# Nanobody swaps against an aminotransferase domain-containing protein

The target is an aminotransferase class I/classII large domain-containing protein from a marine sediment metagenome.

Target sequence: MNNYLKDVGTDGLIKKRDKVKALLKARYEKINAELRKIKNSDISVDPNAGGFFVFVNLNPKKFRANDFADHLLKKYKVGVIPIEKPKDNINGIRIAYCSIDLTQITEFVNRIKLALVDY

Starting nanobody, numbered sequentially along the chain: QVQLQESGGGLVQPGGSLRLSCAASGSTSSIRVMGWYRQAPGKQREQVATITRDGETLYADSVKGRFTISRDNAKNTVYLQMNSLKPEDTAVYYCNASYRDSSGTRRESWGQGTQVTVSS

Predicted complex (target, then binder):
């Protein structure tokens, strides 16, 4: 039996790739803009975009990234990836915006904002 | 160190309104965030509305436009104005406050809960 599924043409694959790139760009731009609106001197948004995530630096004198990520998940039901490497002066949270729908980004960031206040 | 006393629950018809109050006592100057959660039978407790000292708010999607949280900093009291109530809003409503204890450790206090029942 020669079960050959008709492949999506090269033009069809390019359209799918371009649609995914546009969605990721829109999500990145929105989450980056919303995060930068947070008025908090103890955080900074890493300006290097170029993947499927955004990184927010946390002041290590006030925040432990691991503890903050746990607090954010347990109280605010928001999942992020904490990165805590004191020897490298890295203390922050990594946000995989590719998994966050555009309509949810404002609420997602607002939850981070509130978690920062009650940490 | 922080104690919370809720009031204002009760029975109301669909479309009606209720206003919940939560008065905080004790080490109230250390409170950072206050809010309301609710738990219906057989369901997990869910966030309803949260407010900071500076007045910034967070609402659950299911209550946006119908519920308003507010605070009176002088009385250390938060309020939940619940309008356009639906049977789905039936739950025990709990007040929550987050604060720092004397050793700097983050703590939360919960009220005893107040029943809200929306039924014809």
């Amino acid at each position: 039996m020669n079960n050959y599924l008709k492949d999506v043409g090269t033009d069809g694959l390019i359209k799918k790739r371009d649609k995914v790139k546009a969605l990721l760009k829109a999500r990145y731009e929105k989450i980056n803009a919303e995060l930068r609106k947070i008025k908090n001197s103890d955080i900074s948004v890493d300006p290097n975009a170029g993947g499927f995530f955004v990184f927010v630096n946390l002041n290590p004198k006030k925040f432990r990234a691991n503890d903050f990520a746990d607090h954010l998940l347990k109280k605010y039901k928001v999942g992020v990836i904490p990165i805590e490497k004191p020897k490298d002066n890295i203390n922050g949270i990594r946000i995989a915006y590719c998994s966050i729908d555009l309509t949810q980004i404002t609420e997602f960031v607002n939850r981070i904002k509130l978690a920062l206040v009650d940490y | 160190q922080v104690q919370l006393q809720e009031s204002g629950g009760g029975l109301v018809q669909p479309g009606g309104s209720l206003r919940l109050s939560c008065a905080a006592s004790g080490s109230t100057s250390s409170i950072r965030v206050m809010g309301w959660y609710r738990q219906a039978p057989g369901k997990q407790r869910e966030q309803v509305a949260t407010i900071t000292r500076d007045g910034e708010t967070l609402y659950a999607d299911s209550v946006k436009g119908r519920f308003t949280i507010s605070r009176d900093n002088a009385k250390n009291t938060v309020y939940l104005q619940m309008n356009s109530l639906k049977p789905e809003d039936t739950a025990v409503y709990y007040c929550n406050a987050s604060y720092r204890d004397s050793s700097g450790t983050r703590r939360e206090s919960w009220g005893q809960g107040t029943q809200v029942t929306v039924s014809s």

All structures and binding effects described here are computed predictions, not measurements.

## R100I/R106Y

Introduce R100I/R106Y and what you get is a steep decline in predicted binding. In the binder's CDR3, Arg100 hydrogen-bonds to the backbone of target Tyr119, and Arg106 rests against target His71 and Tyr119. The mutant cannot be placed reliably, and neither swap can be blamed alone.

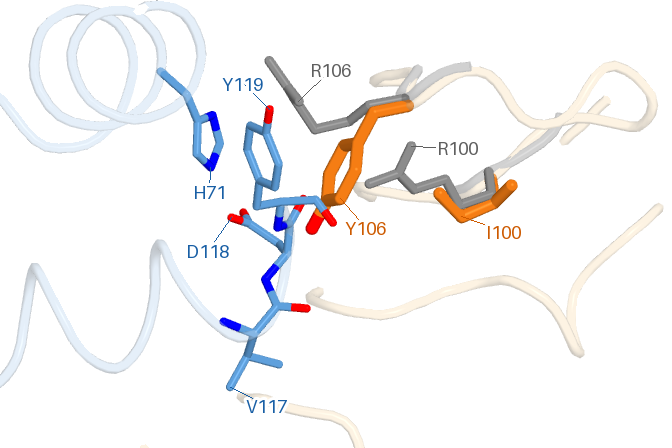
R100I/R106Y overlaid on the earlier pose near target His71 and Tyr119, with old side chains gray, new ones orange and target residues blue. Each close-up shows one of several predicted models, with close polar atoms joined by dashes; only those that persist from model to model count as bonds in the text.

## V33R

Here V33R is examined. Predicted binding is greatly diminished by it. CDR1 Val33 sits against target Val117 and Asp118, whereas the arginine mutant finds no dependable pose. The site may lack room for so long a side chain.

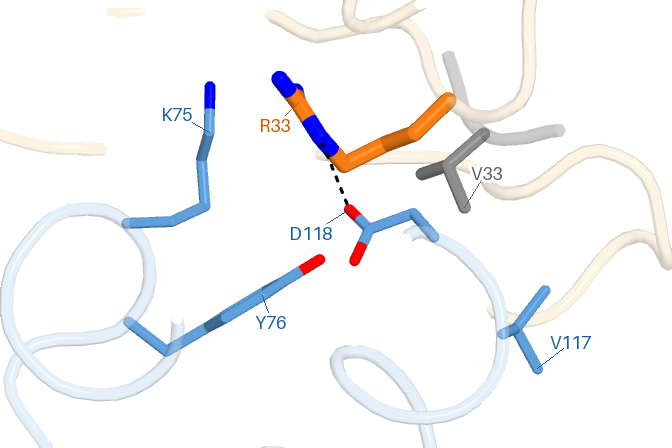
V33R beside target Lys75, Val117 and Asp118.

## V33T/T50S

V33T/T50S is a gain for predicted binding and becomes the current lead. Binder Thr33 keeps valine's shape, gives up contact with target Val117, and hydrogen-bonds to target Lys75 and Asp118. CDR2 residue 50 only grazes target Leu114 before and after. The new hydroxyl at 33 is the likelier cause, though it is not tested alone.

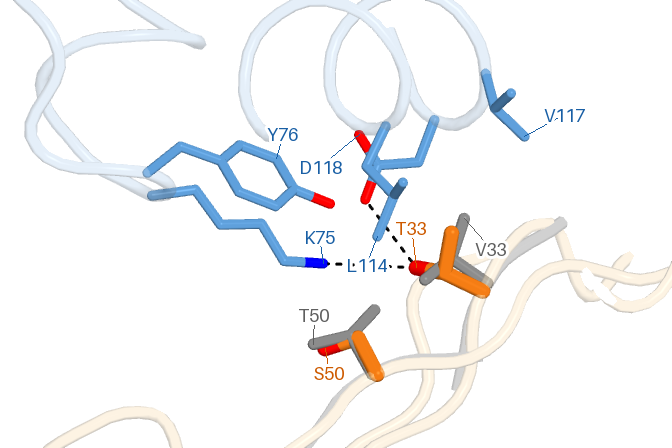
V33T/T50S with target Lys75, Leu114 and Asp118.

## S98R

Introduce S98R and modelled binding falls sharply. CDR3 Ser98 lies against target Asp118. Arginine could in principle pair with that acid, but this mutant has no trustworthy pose, so contacts cannot explain the loss.

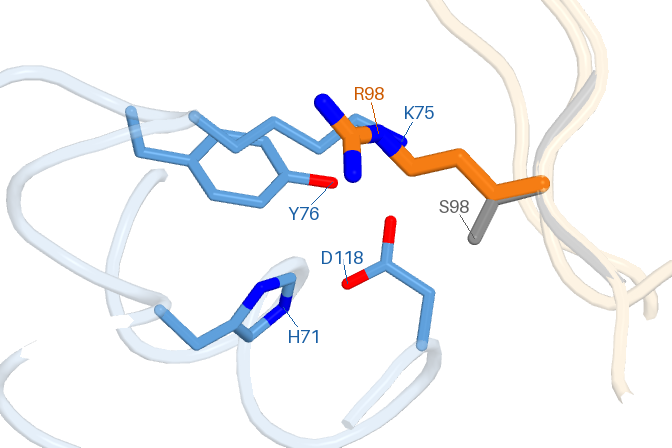
S98R overlaid on the earlier pose near target Lys75, Tyr76 and Asp118.

## S50F/R100M

Here S50F/R100M is examined. Predicted binding is much weakened, and the pose becomes uncertain. A bulky ring replaces binder Ser50 next to target Leu114, while methionine cannot make Arg100's hydrogen bond to target Tyr119. Either could be responsible.

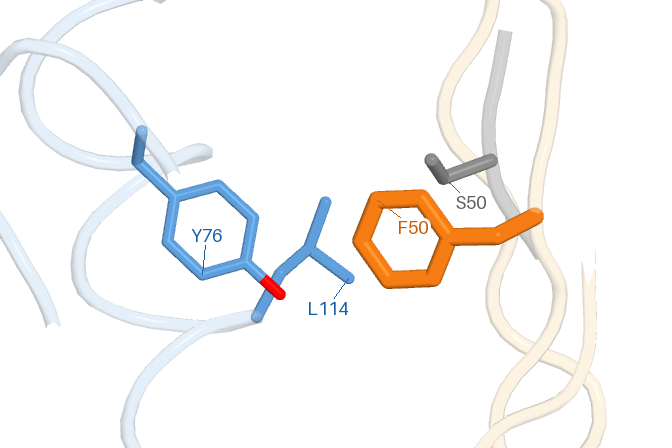
S50F beside target Tyr76 and Leu114.

## E56L

E56L is a gain for predicted binding and is carried forward. CDR2 Glu56 forms a salt bridge with target Lys113. Leucine gives that up but lies against both Lys113 and Leu114. Covering this nonpolar surface, including the lysine's hydrocarbon stem, is probably worth more than the charge pair.

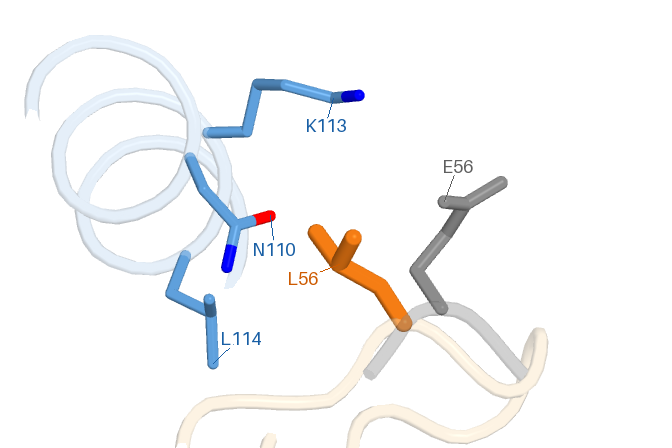
E56L with target Asn110, Lys113 and Leu114.

## S98G/R106L

Introduce S98G/R106L and the result is a large drop in expected binding, with no reliable placement. The swaps remove binder side chains that touch target Asp118 (Ser98) and His71 and Tyr119 (Arg106), so CDR3 may lose its footing.

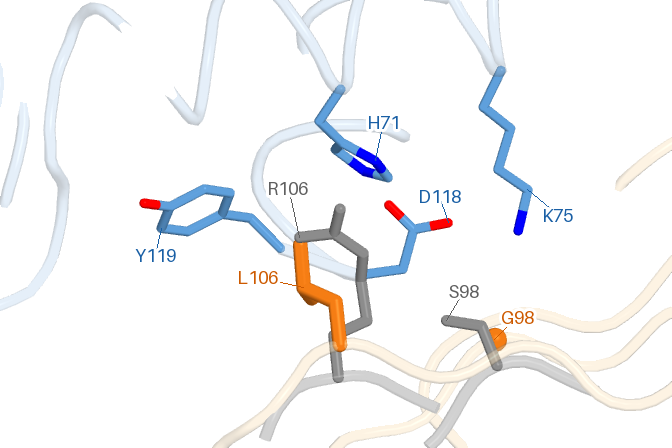
S98G/R106L near target His71, Asp118 and Tyr119.

## T33I/S98T

Here T33I/S98T is examined. Predicted binding is diminished by it. Binder Ile33 touches target Leu114, Val117 and Asp118 but forfeits the hydrogen bonds to Lys75 and Asp118. Binder Thr98 picks up a bond to Lys75, which apparently does not compensate.

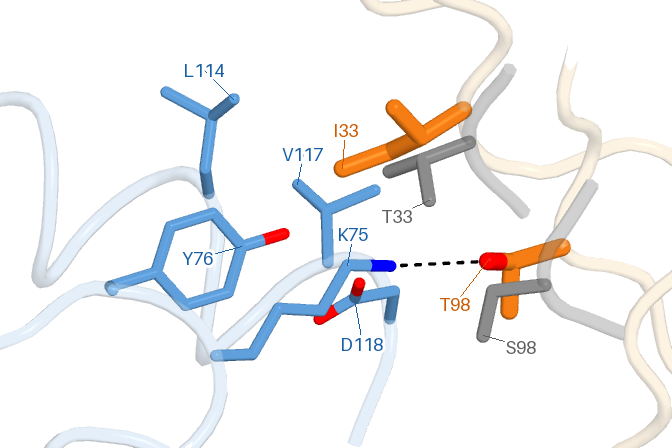
T33I/S98T among target Lys75, Leu114, Val117 and Asp118.

## T33P

T33P is a heavy loss for predicted binding. Proline touches the same target residues as isoleucine and likewise lacks threonine's hydrogen bonds. Binder Ser98 gains a bond to target Lys75, but binder Thr57 loses its backbone bond to target Asn110. This suggests that nonpolar contact is a poor substitute for the hydroxyl, and proline may also strain CDR1.

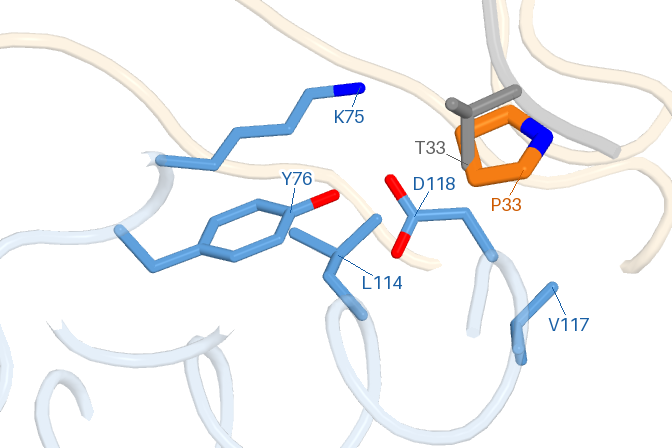
T33P among target Lys75, Leu114, Val117 and Asp118.

## R32K

Introduce R32K and there is no real shift in predicted binding, so the current lead keeps arginine. CDR1 Lys32 still lies along target Val117 and Asp118 but drops the hydrogen bond to Val117's backbone. That bond seems dispensable when a long, positive side chain remains.

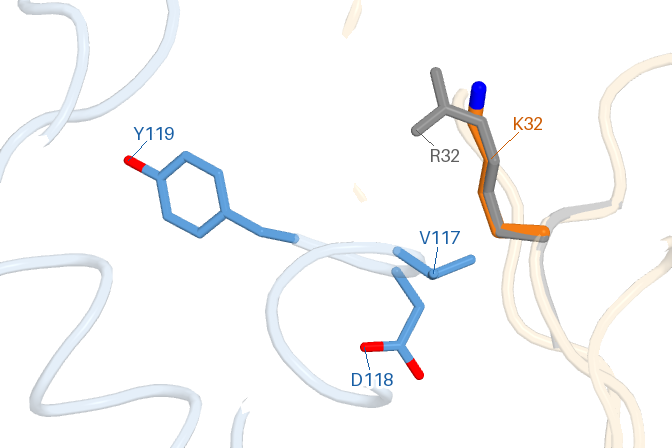
R32K beside target Val117, Asp118 and Tyr119.

## S98T/R100L

Here S98T/R100L is examined. Modelled binding is reduced. Binder Thr98 again bonds to target Lys75 and touches Asp118, while Leu100 makes no lasting contact where arginine bonded to target Tyr119's backbone. That lost bond is a plausible cause, but Thr98 may contribute.

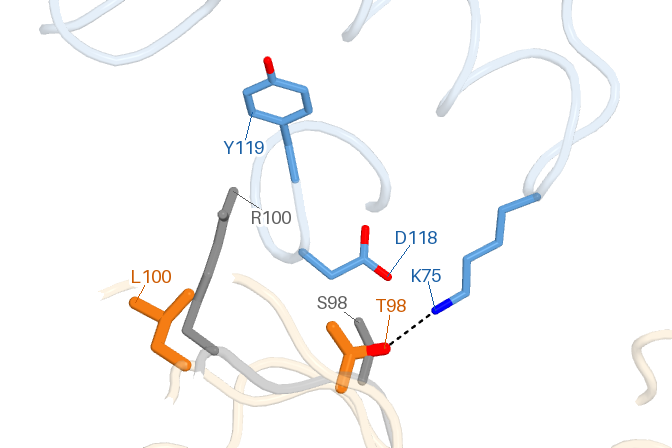
S98T/R100L near target Lys75, Asp118 and Tyr119.

## S98G

S98G is a loss for predicted binding. Glycine leaves target Asp118 and only brushes Lys75, which binder Asn96 and Glu108 now engage more. Binder Arg32 switches its hydrogen bond from target Val117 to Tyr119, and Thr57 loses its bond to target Asn110. A side chain at 98 appears to steady the wider interface.

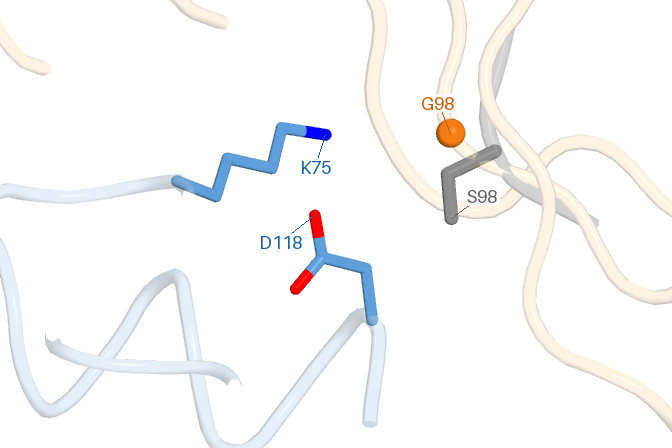
S98G with target Lys75 and Asp118.

## S50T/S98R

Introduce S50T/S98R and what you get is an improvement in predicted binding, making this the current lead. Where serine merely touched target Asp118, binder Arg98 forms a salt bridge with it, hydrogen-bonds to Tyr76, and lies against Lys75 despite their like charges. The restored Thr50 skims target Tyr76 and Leu114. Binder Arg106 leaves target His71 and pairs with Asp67.

S98R fared badly earlier, alongside binder Ser50 and Glu56. Its value therefore seems to depend on Thr50, Leu56 or both.

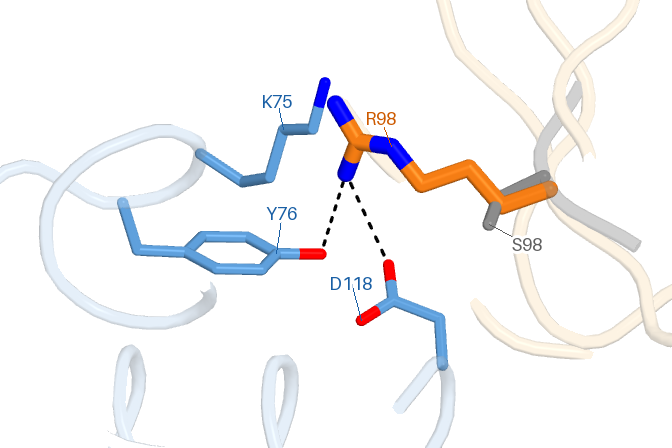
S98R with target Lys75, Tyr76 and Asp118.

## T50Q/R98I

Here T50Q/R98I is examined. Predicted binding is weakened by it. Binder Ile98 still touches target Asp118 but loses the salt bridge and the bond to Tyr76. Binder Gln50 and Thr33 gain hydrogen bonds to target Lys75, while the salt bridges from binder Arg106 to Asp67 and Glu108 to Lys75 disappear. The lost charge pairs probably outweigh the gains.

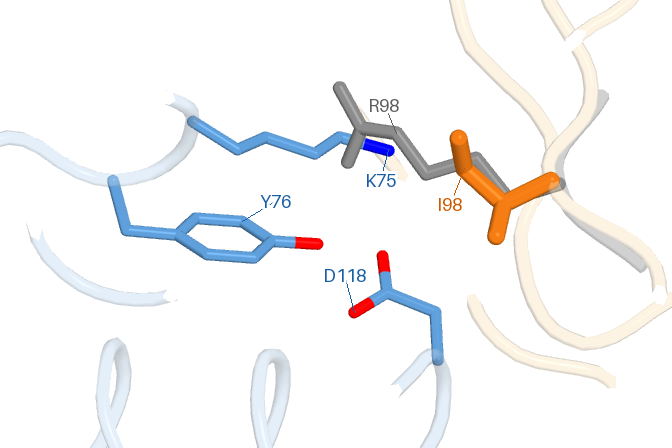
R98I with target Lys75, Tyr76 and Asp118.

## R32F/T50I

R32F/T50I is a major loss for predicted binding. Binder Phe32 keeps contact with target Val117 but loses Asp118 and the backbone hydrogen bonds to Val117 and Tyr119. Binder Ile50 sits more closely against target Tyr76 and Leu114, yet Thr33 loses hold of Asp118. Releasing that acid may be the main cost, whichever swap drives it.

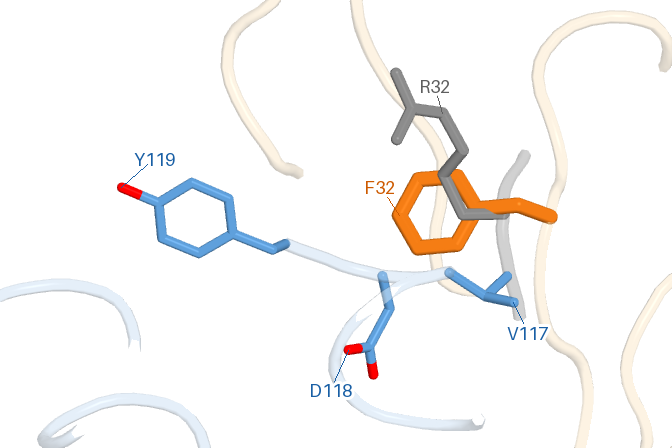
R32F beside target Val117, Asp118 and Tyr119.

## R106H

Introduce R106H and expected binding declines. Binder His106 stays against target Tyr119 but loses the salt bridge to Asp67, presumably because it is shorter and mostly uncharged.

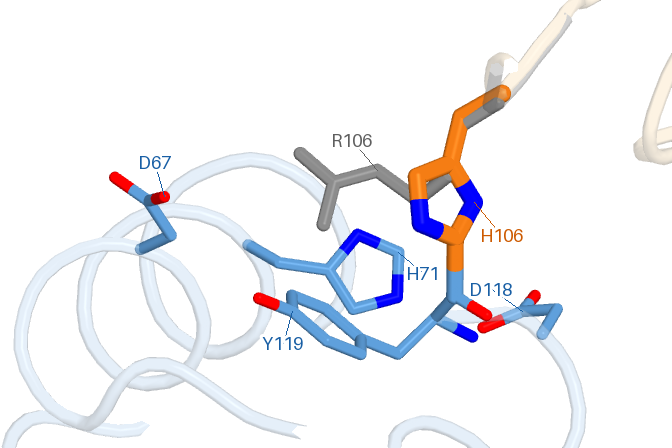
R106H near target Asp67, His71 and Tyr119.

## T52S/Y59R

Here T52S/Y59R is examined. Predicted binding is essentially unaffected, and neither swap is kept. In CDR2, Ser52 only skims target Leu114 and Val117, where threonine rested on Val117. Arg59 loses tyrosine's faint contact with target Glu107 and forms no steady salt bridge. Both positions appear tolerant of these changes.

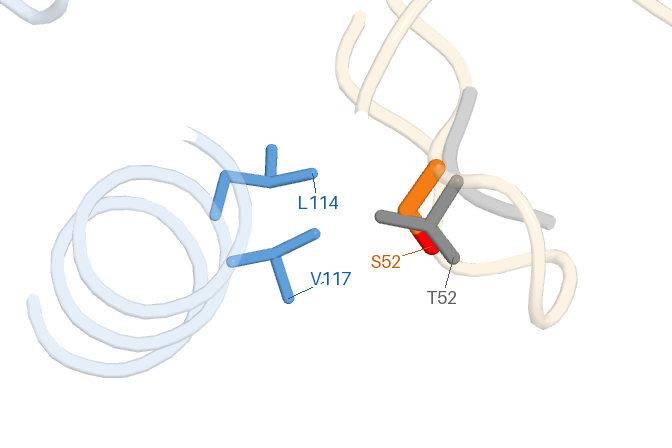
T52S beside target Leu114 and Val117.

## What the target wants

The best design is the S50T/S98R mutant, which differs from the start by V33T/E56L/S98R. It is predicted to bind far better than the start, and its interface is modelled with confidence.

Final sequence: QVQLQESGGGLVQPGGSLRLSCAASGSTSSIRTMGWYRQAPGKQREQVATITRDGLTLYADSVKGRFTISRDNAKNTVYLQMNSLKPEDTAVYYCNARYRDSSGTRRESWGQGTQVTVSS

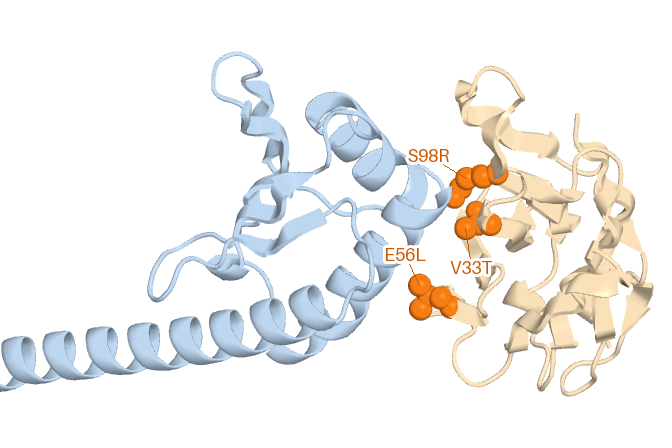
The final complex, with the target pale blue, the binder pale orange and side chains that differ from the start as orange spheres.

The predictions favor polar and positive side chains around the target's Val117, Asp118 and Tyr119. That means a small hydrogen-bonding threonine at binder position 33, arginine or lysine at 32, and arginine at 98 when Thr50 and Leu56 accompany it. They also favor Arg106, which reaches target Asp67, and keeping Arg100, although it is only ever replaced alongside another swap.

Against target Lys113 and Leu114, the predictions prefer leucine to glutamate at binder position 56. Other binder contacts persist without being tested: Thr57's backbone with target Asn110, Leu58 with Tyr76 and Arg111, Lys64 with Glu107, and Glu108 with Lys75.

The predictions argue against arginine or proline at binder position 33, glycine at 98, and histidine at 106. Mutants with hydrophobic replacements for the interface arginines, or with residues larger than threonine at 50, also fare worse, though these are all double swaps.